# Reading an antibody interface on a phage head closure protein

A glutamate sits in the middle of a short, acid-rich loop on this target, a phage head closure protein from Eubacteriales. That loop and the strands beside it form the site for an antibody Fv. All structures and outcomes here come from model predictions, and none has been measured.

Target sequence: MFSEVIELIDIISKVDENGFEINEEIKTEVFANKKSISASEFYESQKLGYKLSVMFEIRVSDFDEHEFILYENKKYKIERTYQKNTEILEIVCSKVV

Starting Fv: VH: EVQLEESGGGLVTPGGSLRLSCAASGYSFNIHSMSWVRQTPEKRLEWVAFIKARDSIKSYPDTVKGRFTISRDDAKNTLYLQMSSLQSEDTAMYYCTRFFLFSMDYWGRGTTLTVSS VL: QAVVTQESALTTSPGETVTLTCRSSTGAVTTSNYANWVQEKPDHLFTGLIGAYGDRLAGVPVRFSGSLIGGKAALTITGAQTEDEAIYFCALRYNGLYVFGGGTKLTVL

Here is the predicted structure of the unmutated complex.
Amino acid sequence: MFSEVIELIDIISKVDENGFEINEEIKTEVFANKKSISASEFYESQKLGYKLSVMFEIRVSDFDEHEFILYENKKYKIERTYQKNTEILEIVCSKVV
Amino acid sequence: EVQLEESGGGLVTPGGSLRLSCAASGYSFNIHSMSWVRQTPEKRLEWVAFIKARDSIKSYPDTVKGRFTISRDDAKNTLYLQMSSLQSEDTAMYYCTRFFLFSMDYWGRGTTLTVSS
Amino acid sequence: QAVVTQESALTTSPGETVTLTCRSSTGAVTTSNYANWVQEKPDHLFTGLIGAYGDRLAGVPVRFSGSLIGGKAALTITGAQTEDEAIYFCALRYNGLYVFGGGTKLTVL
């Protein structure tokens, strides 16, 4: 059962009406479960050089090459994904400063 | 088993147009991002187009932007690359690839495009 | 723009450990570059080996491993076999765009 809602974020580049390049965020709401960070995930993050802030379970079918999420009005970078089974994907996120 | 089969390559004169197709099978096509990658005669690989599954967001490098259009037909499990204003530098073997979790895991066998006067 | 650089050729022997590297002109390679490794065998047979984060893709032998070492992406083959003779490409992602390296021809003698 998924008890949270998070937004998956894509960033695309556009040219505005004045010819300047701008970025636009596209947000997609998905159901999620917030997960405790395990010892193995902590060691994995240290090896990869990022500091874990939060983990979620989402449906594999909801994920499509997203790099960021919005949760409780804060942006996080998806640092790594783990496919737990055919239906569940764990996403490992760090806080964006 | 995942299978990707490209078709539609051929010989085109400069300035011409051509559409490539990639027939996909063995997986849920409608939930996977897809890409086109080409290998030039000099054996360099160049990414040329990307399309997301759900929202169909498309991406292109500057070298082909405005000339190439990637598209998909989920009912037919088919990926397309519409190419126009073709130049000699577009001569290559064109491959479709499947993405999963930021990874290009499956590749087709390719189809050859030759742009020659 | 970004240039991805690989060794042009490497030679190894069966049973040996060999490491191929992938360098970015923009700086150190990080997990934000989503490094991919792809194998090309004759006749134009491309197979994904290592995905983002250094994970082995489905069906890839355990002798292949991916990592980030010294600011580069690395593909290590532990105990090379004669069938590993191939061309190996890496790809790095920059702002939604993938750039391939020139490929490394691995010879196993």
């Amino acid at each position: 059962m998924f008890s949270e809602v998070i937004e998956l974020i894509d960033i695309i580049s556009k040219v505005d009406e004045n010819g300047f390049e701008i970025n636009e965020e596209i947000k997609t709401e998905v159901f999620a479960n917030k997960k405790s960070i395990s010892a193995s995930e902590f060691y994995e993050s240290q090896k990869l050089g990022y500091k874990l802030s939060v983990m979620f379970e989402i449906r594999v079918s909801d994920f499509d090459e997203h790099e960021f999420i919005l949760y409780e009005n804060k942006k996080y970078k998806i640092e790594r994904t783990y496919q737990k089974n055919t239906e569940i994907l764990e996403i490992v996120c760090s806080k964006v400063v | 088993e995942v299978q990707l089969e490209e078709s539609g390559g051929g010989l085109v004169t400069p300035g011409g147009s051509l559409r490539l197709s990639c027939a996909a099978s063995g997986y849920s096509f409608n939930i996977h991002s897809m890409s086109w990658v080409r290998q030039t005669p000099e054996k360099r690989l160049e990414w040329v187009a990307f399309i997301k599954a759900r929202d169909s967001i498309k991406s292109y490098p500057d070298t082909v932007k405005g000339r190439f259009t990637i598209s998909r037909d989920d009912a037919k499990n088919t990926l397309y690359l519409q190419m126009s204003s073709l130049q000699s530098e577009d001569t290559a073997m064109y491959y479709c690839t499947r993405f999963f979790l930021f990874s290009m895991d499956y590749w087709g066998r390719g189809t050859t495009l030759t742009v020659s006067s | 723009q970004a240039v991805v650089t690989q060794e042009s050729a490497l030679t190894t022997s069966p049973g040996e450990t060999v490491t191929l590297t992938c360098r970015s002109s923009t700086g150190a390679v990080t997990t934000s570059n989503y490094a991919n490794w792809v194998q090309e065998k004759p006749d134009h047979l491309f197979t994904g080996l290592i995905g983002a984060y250094g994970d082995r893709l489905a069906g890839v032998p355990v002798r292949f491993s991916g990592s980030l070492i010294g600011g580069k992406a690395a593909l290590t083959i532990t105990g090379a076999q004669t069938e590993d003779e191939a061309i190996y490409f890496c790809a790095l992602r920059y702002n939604g765009l993938y750039v391939f390296g020139g490929g490394t021809k691995l010879t196993v003698l």

Numbering is sequential along each chain. Antibody residues are marked heavy-chain or light-chain; all others, including that glutamate, Glu65, are the target's. Each candidate is built on and compared with the current lead, initially the starting Fv.

## The acidic loop and its flanks

Problem: What do heavy-chain S33A (CDR-H1) and light-chain S32D (CDR-L1) do?

Solution: The candidate outperforms in silico and becomes the current lead. Light-chain Asp32 turns a hydrogen bond with Lys77 into a salt bridge, despite nearby Glu79. Heavy-chain Ala33 gives up a hydrogen bond to Asp64. The charge pair plausibly helps, though neither mutation is tested alone.

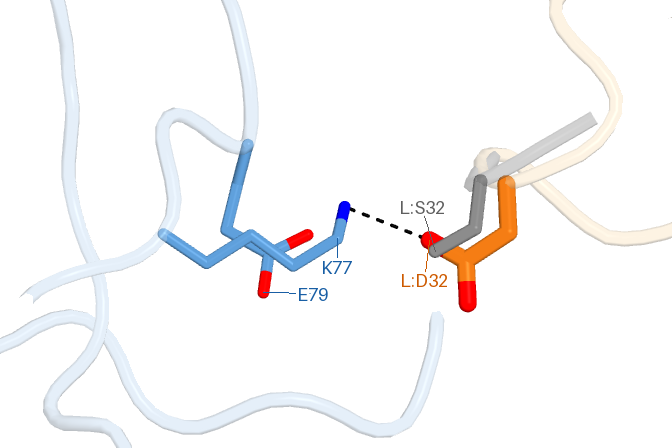
Light-chain S32D near Lys77 and Glu79, with the old side chain gray, the new one orange and target residues blue. Each close-up shows one of several predicted models, with close polar atoms joined by dashes; some don't hold up in repeat predictions, and the text doesn't count them.

Problem: How do two aromatic replacements fare, heavy-chain R54F (CDR-H2) and light-chain Y34W (CDR-L1)?

Solution: They come out far behind in the prediction, with no reliable pose. Heavy-chain Arg54 hydrogen-bonds to the Ser61 backbone and lies against Asp62; phenylalanine offers neither side-chain donor nor charge. Light-chain Tyr34 only grazes the target, but tryptophan might crowd it.

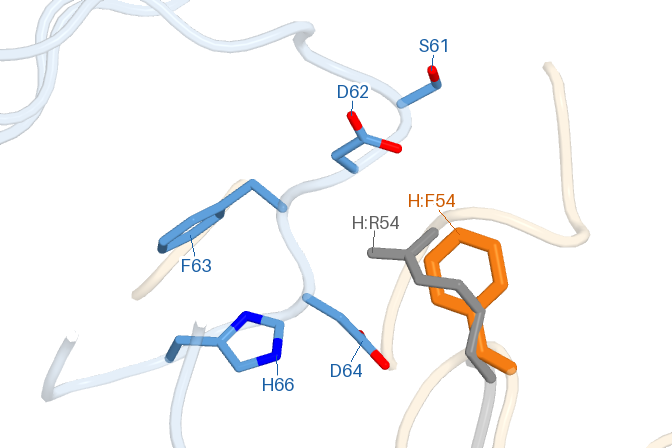
Heavy-chain R54F laid onto the earlier pose, beside Ser61, Asp62 and Asp64.

Problem: What follows from heavy-chain A33G and I57T with light-chain Y53F?

Solution: The modelled interface deteriorates sharply, and no convincing complex forms. In the current lead, heavy-chain Ile57 (CDR-H2) rests on Asp10 and Ile12, and light-chain Tyr53 (CDR-L2) on Arg80 and Thr81. Each mutation trims a side chain, and any could be responsible.

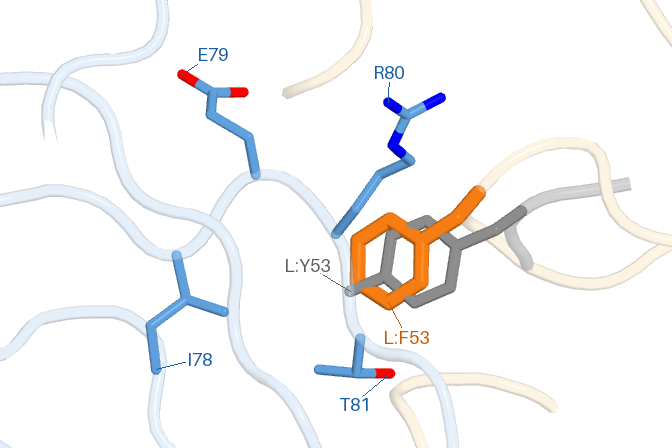
Light-chain Y53F near Glu79, Arg80 and Thr81.

Problem: What about small polar residues, through heavy-chain R54T and F100N and light-chain Y34N?

Solution: This candidate underperforms badly in silico and cannot be placed with confidence. It removes the arginine beside Asp62 and the CDR-H3 ring covering Val60 and Gln83. Shorter side chains may simply fail to reach.

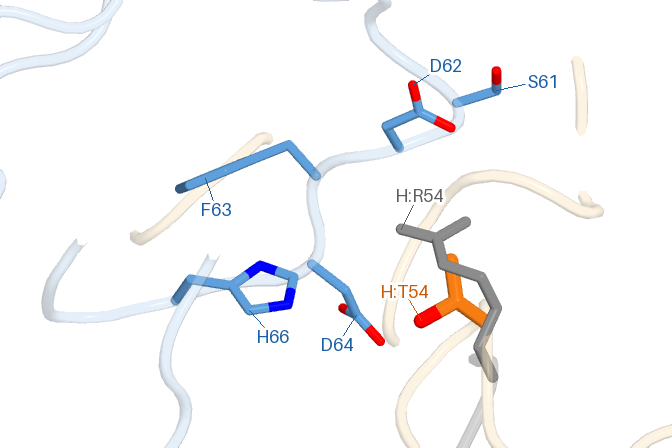
Heavy-chain R54T near Ser61, Asp62 and Asp64.

## CDR-H3 and the neighbouring loops

Problem: How does adding a hydroxyl with heavy-chain F102Y work out, alongside heavy-chain S28T?

Solution: The pair is predicted to diminish binding. Heavy-chain Phe102 lies across Phe63, Glu65, His66 and Glu67. Tyrosine adds a hydrogen bond to the His66 backbone but loses Glu67, apparently a poor trade. Neither residue at heavy-chain 28 makes steady contact.

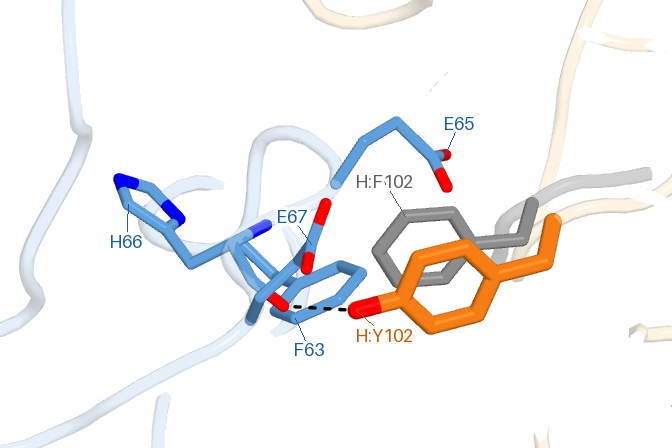
Heavy-chain F102Y with Phe63, Glu65, His66 and Glu67.

Problem: What if an arginine leaves CDR-H2 and another enters CDR-H3, with heavy-chain R54L and F102R?

Solution: The candidate comes out behind in the prediction. Heavy-chain Leu54 keeps a backbone hydrogen bond to Asp64 but loses Ser61 and Asp62. Heavy-chain Arg102 reaches Ile78 and bonds to its backbone and that of His66, yet forms no salt bridge and abandons the ring's packing.

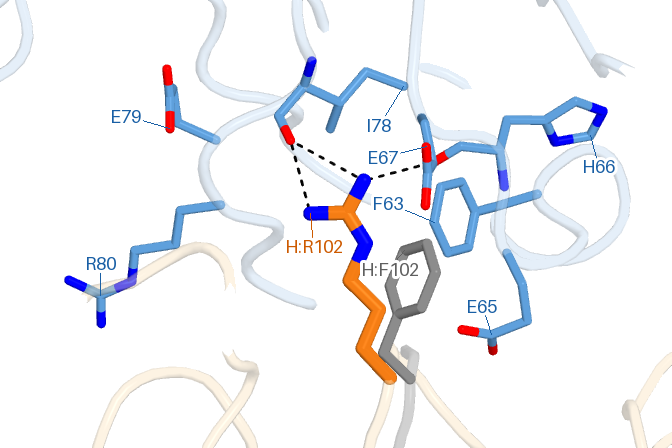
Heavy-chain F102R between the Phe63–Glu67 loop and Ile78.

Problem: How does heavy-chain F102R behave when paired with heavy-chain A53L?

Solution: The modelled interface deteriorates. Heavy-chain Leu53 adds packing on Asp64, while heavy-chain Arg102 again turns toward Ile78. Two setbacks with this arginine suggest that a flat ring suits the loop better, although the leucine may share the blame.

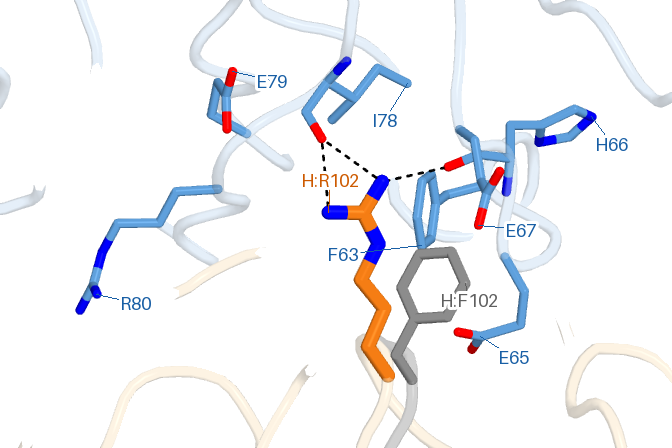
Heavy-chain F102R near Glu65, His66 and Ile78.

Problem: What comes of light-chain T31P (CDR-L1) and Y53N (CDR-L2)?

Solution: Together they underperform in silico. Light-chain Pro31 keeps the threonine's contact with Leu48 and adds Tyr50. Light-chain Asn53 hydrogen-bonds to the Thr81 backbone but no longer covers Arg80 and Thr81, so lost aromatic surface is a plausible cost.

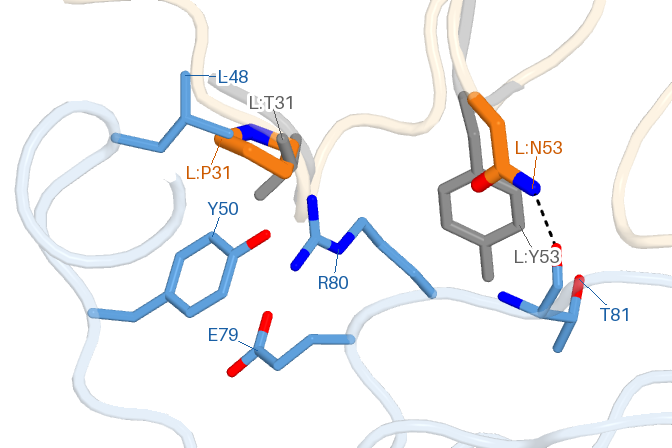
Light-chain T31P and Y53N with Leu48, Tyr50, Arg80 and Thr81.

Problem: What happens when heavy-chain A53L, F99V and F102Y are combined?

Solution: The candidate falls far behind, with no dependable predicted pose. Heavy-chain Phe99 only brushes Glu65, but its ring may support CDR-H3. The other two mutations have each appeared in weaker candidates, so the damage may be cumulative.

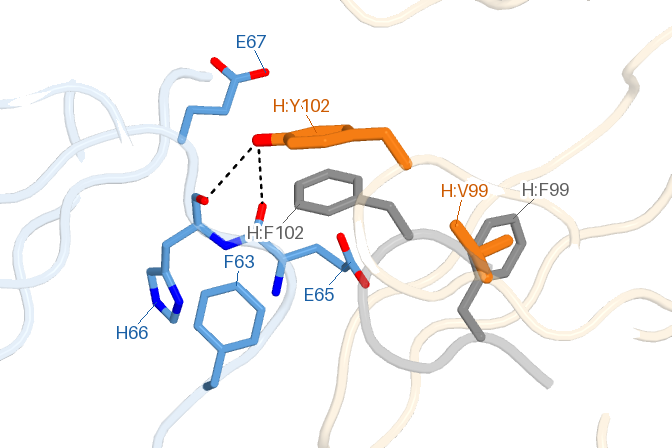
Heavy-chain F99V and F102Y around Phe63, Glu65 and Glu67.

## The central patch and the rim

Problem: How do heavy-chain A53L and D55K fare with light-chain D32S?

Solution: They are expected to diminish binding. Heavy-chain Lys55 removes a negative charge near Asp10 but finds no steady partner. Heavy-chain Leu53 again leans on Asp64, and light-chain Ser32 reduces the Lys77 salt bridge to a hydrogen bond. Any relief of repulsion seems outweighed.

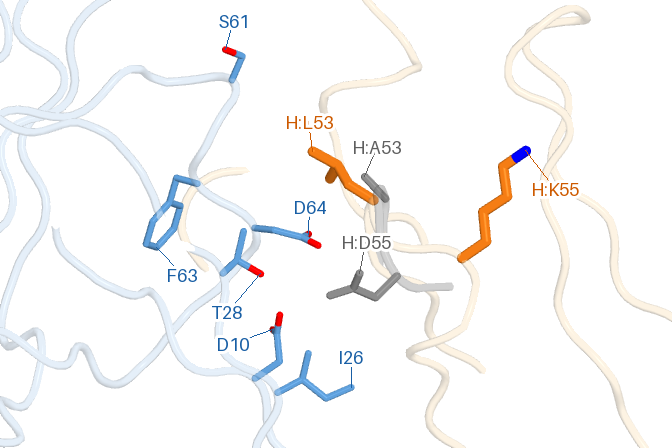
Heavy-chain A53L and D55K near Asp10, Thr28 and Asp64.

Problem: What is the effect of heavy-chain I57T and L101N with light-chain D32S?

Solution: The modelled interface deteriorates severely. Heavy-chain Leu101 fits against Phe63, Thr81 and Leu89; asparagine hydrogen-bonds to Thr81 but leaves both hydrophobic partners. Heavy-chain Thr57 scarcely reaches Ile12, and the Lys77 salt bridge goes too. All three losses probably count.

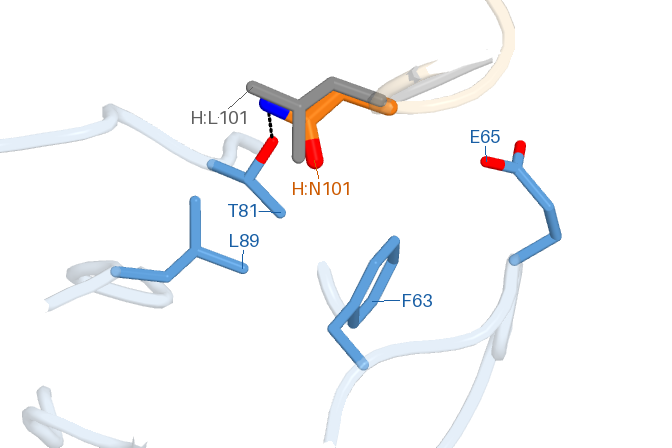
Heavy-chain L101N with Phe63, Glu65, Thr81 and Leu89.

Problem: Where do heavy-chain A33S and S103W take the design?

Solution: Far behind in the prediction, without a trustworthy pose. The starting Fv accommodates heavy-chain Ser33 beside Asp64, so suspicion falls on the tryptophan. Heavy-chain Ser103 makes no steady target contact, and a bulky replacement might distort CDR-H3.

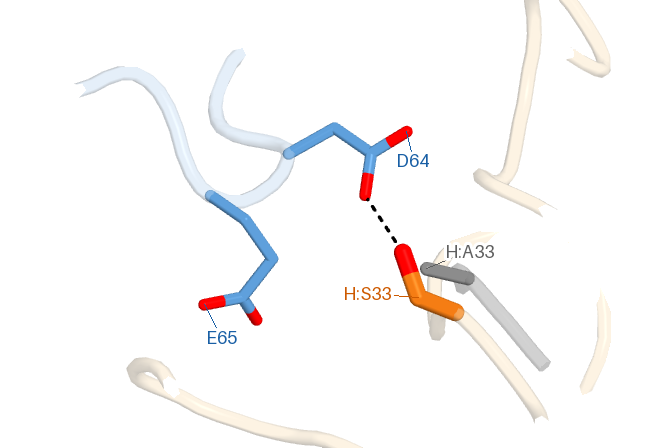
Heavy-chain A33S beside Asp64 and Glu65.

Problem: What results from heavy-chain S28D and L101H with light-chain G96L (CDR-L3)?

Solution: The trio is predicted to boost binding and becomes the current lead. Heavy-chain His101 hydrogen-bonds to Thr81 while, unlike asparagine, staying against Phe63 and Leu89. Light-chain Leu96 makes new contact with Ile11, Ile12 and Ser13, and heavy-chain Asp28 has no steady partner. Either gain could offset heavy-chain Phe100 leaving Val60 and Gln83, and heavy-chain Phe102 leaving Phe63.

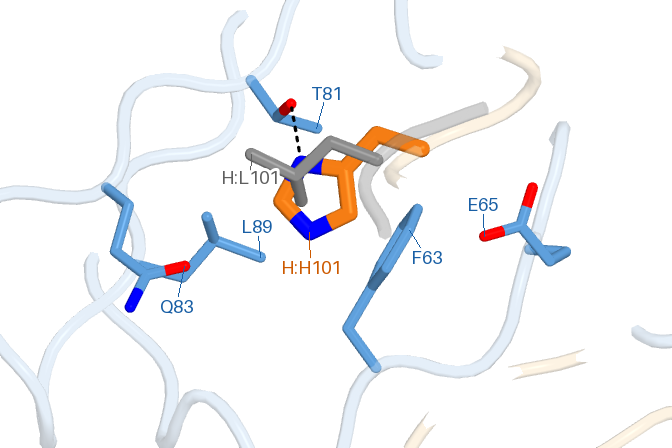
Heavy-chain L101H with Phe63, Glu65, Thr81 and Leu89.

## Charges facing Asp10 and the acidic loop

Problem: What does a charge reversal, heavy-chain R54E, do together with heavy-chain A33G?

Solution: The candidate underperforms heavily in silico, and its pose is unresolved. Glutamate would face Asp62 and Asp64, likely repelling them, and cannot donate arginine's hydrogen bonds to the Ser61 and Phe63 backbone. Glycine also removes the methyl now resting on Glu65.

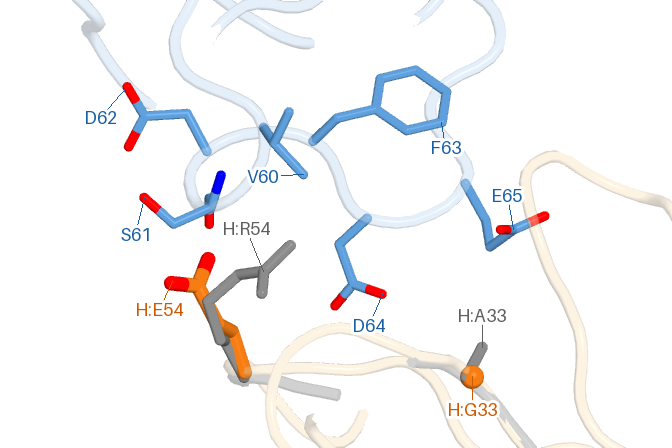
Heavy-chain R54E and A33G laid onto the earlier pose, near Asp62, Asp64 and Glu65.

Problem: How do the conservative mutations heavy-chain K52R and light-chain L96V compare with the current lead?

Solution: They are predicted to diminish binding greatly. Heavy-chain Arg52 keeps the Asp10 salt bridge and adds one with Asp64, but drops lysine's hydrogen bond to the Glu65 backbone. Light-chain Val96 hardly reaches Ile11, and light-chain Asp55 loses its salt bridge with Arg80. Fit appears to matter more than an extra charge pair.

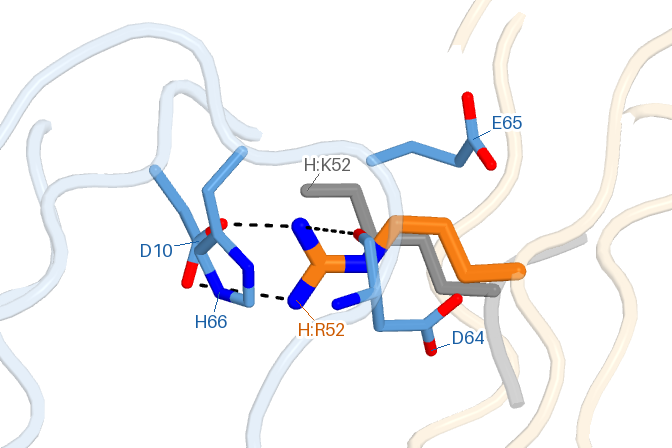
Heavy-chain K52R with Asp10, Asp64 and Glu65.

Problem: What do heavy-chain F102P and light-chain R93K (CDR-L3) bring?

Solution: The modelled interface deteriorates drastically, leaving no credible pose. Proline lacks both the ring that covers Glu65, His66 and Glu67 and the backbone NH that likely bonds to Glu65. The shorter lysine may also miss the salt bridge between light-chain Arg93 and Glu67.

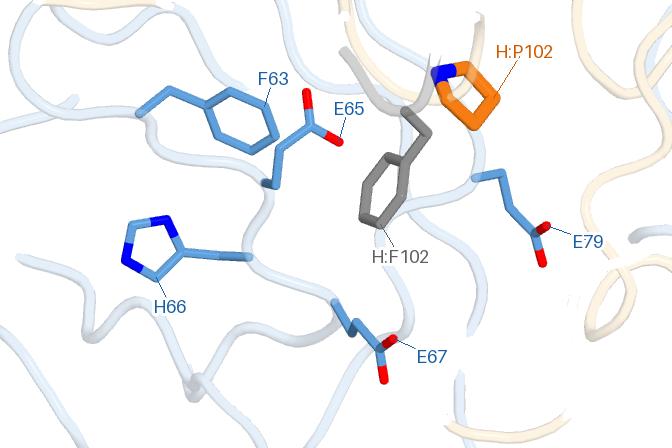
Heavy-chain F102P near Glu65, His66 and Glu67.

Problem: What happens with two positive charges in CDR-H2, heavy-chain D55R and S56K?

Solution: The candidate comes out ahead in the prediction and becomes the current lead. Heavy-chain Asp55 sits close to the like-charged Asp10 and Asp64. Arginine instead forms a salt bridge with Asp10, lies on Ile26 and hydrogen-bonds to Thr28, contacts the earlier lysine never makes. Heavy-chain Lys56 has no steady contact, though its charge may contribute.

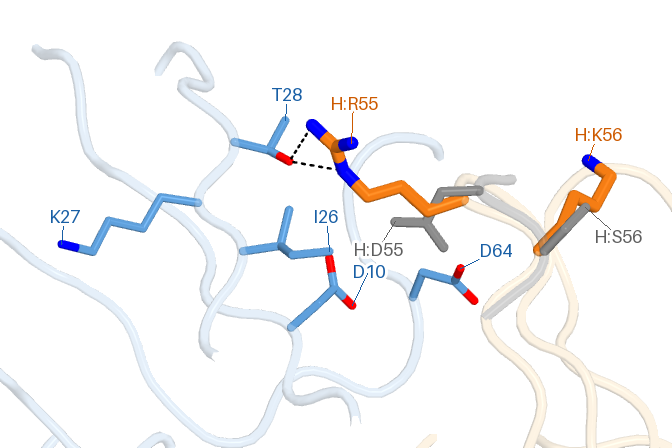
Heavy-chain D55R and S56K near Asp10, Ile26 and Thr28.

## The full interface

The best design overall carries heavy-chain S28D, S33A, D55R, S56K and L101H with light-chain S32D and G96L. It far outperforms the starting Fv in silico, with a confidently modelled interface.

Final Fv: VH: EVQLEESGGGLVTPGGSLRLSCAASGYDFNIHAMSWVRQTPEKRLEWVAFIKARRKIKSYPDTVKGRFTISRDDAKNTLYLQMSSLQSEDTAMYYCTRFFHFSMDYWGRGTTLTVSS VL: QAVVTQESALTTSPGETVTLTCRSSTGAVTTDNYANWVQEKPDHLFTGLIGAYGDRLAGVPVRFSGSLIGGKAALTITGAQTEDEAIYFCALRYNLLYVFGGGTKLTVL

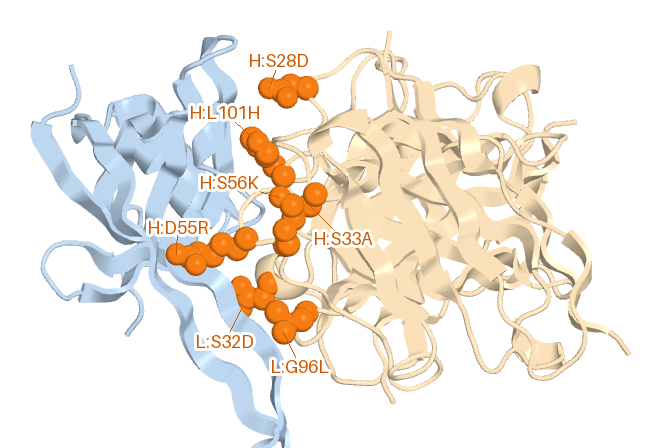
The final complex, target pale blue and binder pale orange, with side chains that differ from the start as orange spheres.

## What this target wants

Since every candidate combines mutations, these preferences are inferences. The predictions favor positive charge facing Asp10, Asp62 and Glu67: heavy-chain Lys52, Arg54 and Arg55, and light-chain Arg93. Opposite Lys77 and Arg80 they favor acids, light-chain Asp32 and Asp55.

At the centre, the backbones of heavy-chain 101 and 102 hydrogen-bond to Glu65. Histidine suits the first, covering Phe63 and Leu89 while bonding to Thr81, and phenylalanine suits the second. Around them, the predictions favor small alanines at heavy-chain 33 and 53, aliphatic reach from heavy-chain Ile57 and light-chain Leu96, and the ring of light-chain Tyr53.

They disfavor acids in CDR-H2 facing the target's carboxylates, glycine at heavy-chain 33, proline at heavy-chain 102, bulk at heavy-chain 103, and giving up established packing to gain a hydrogen bond.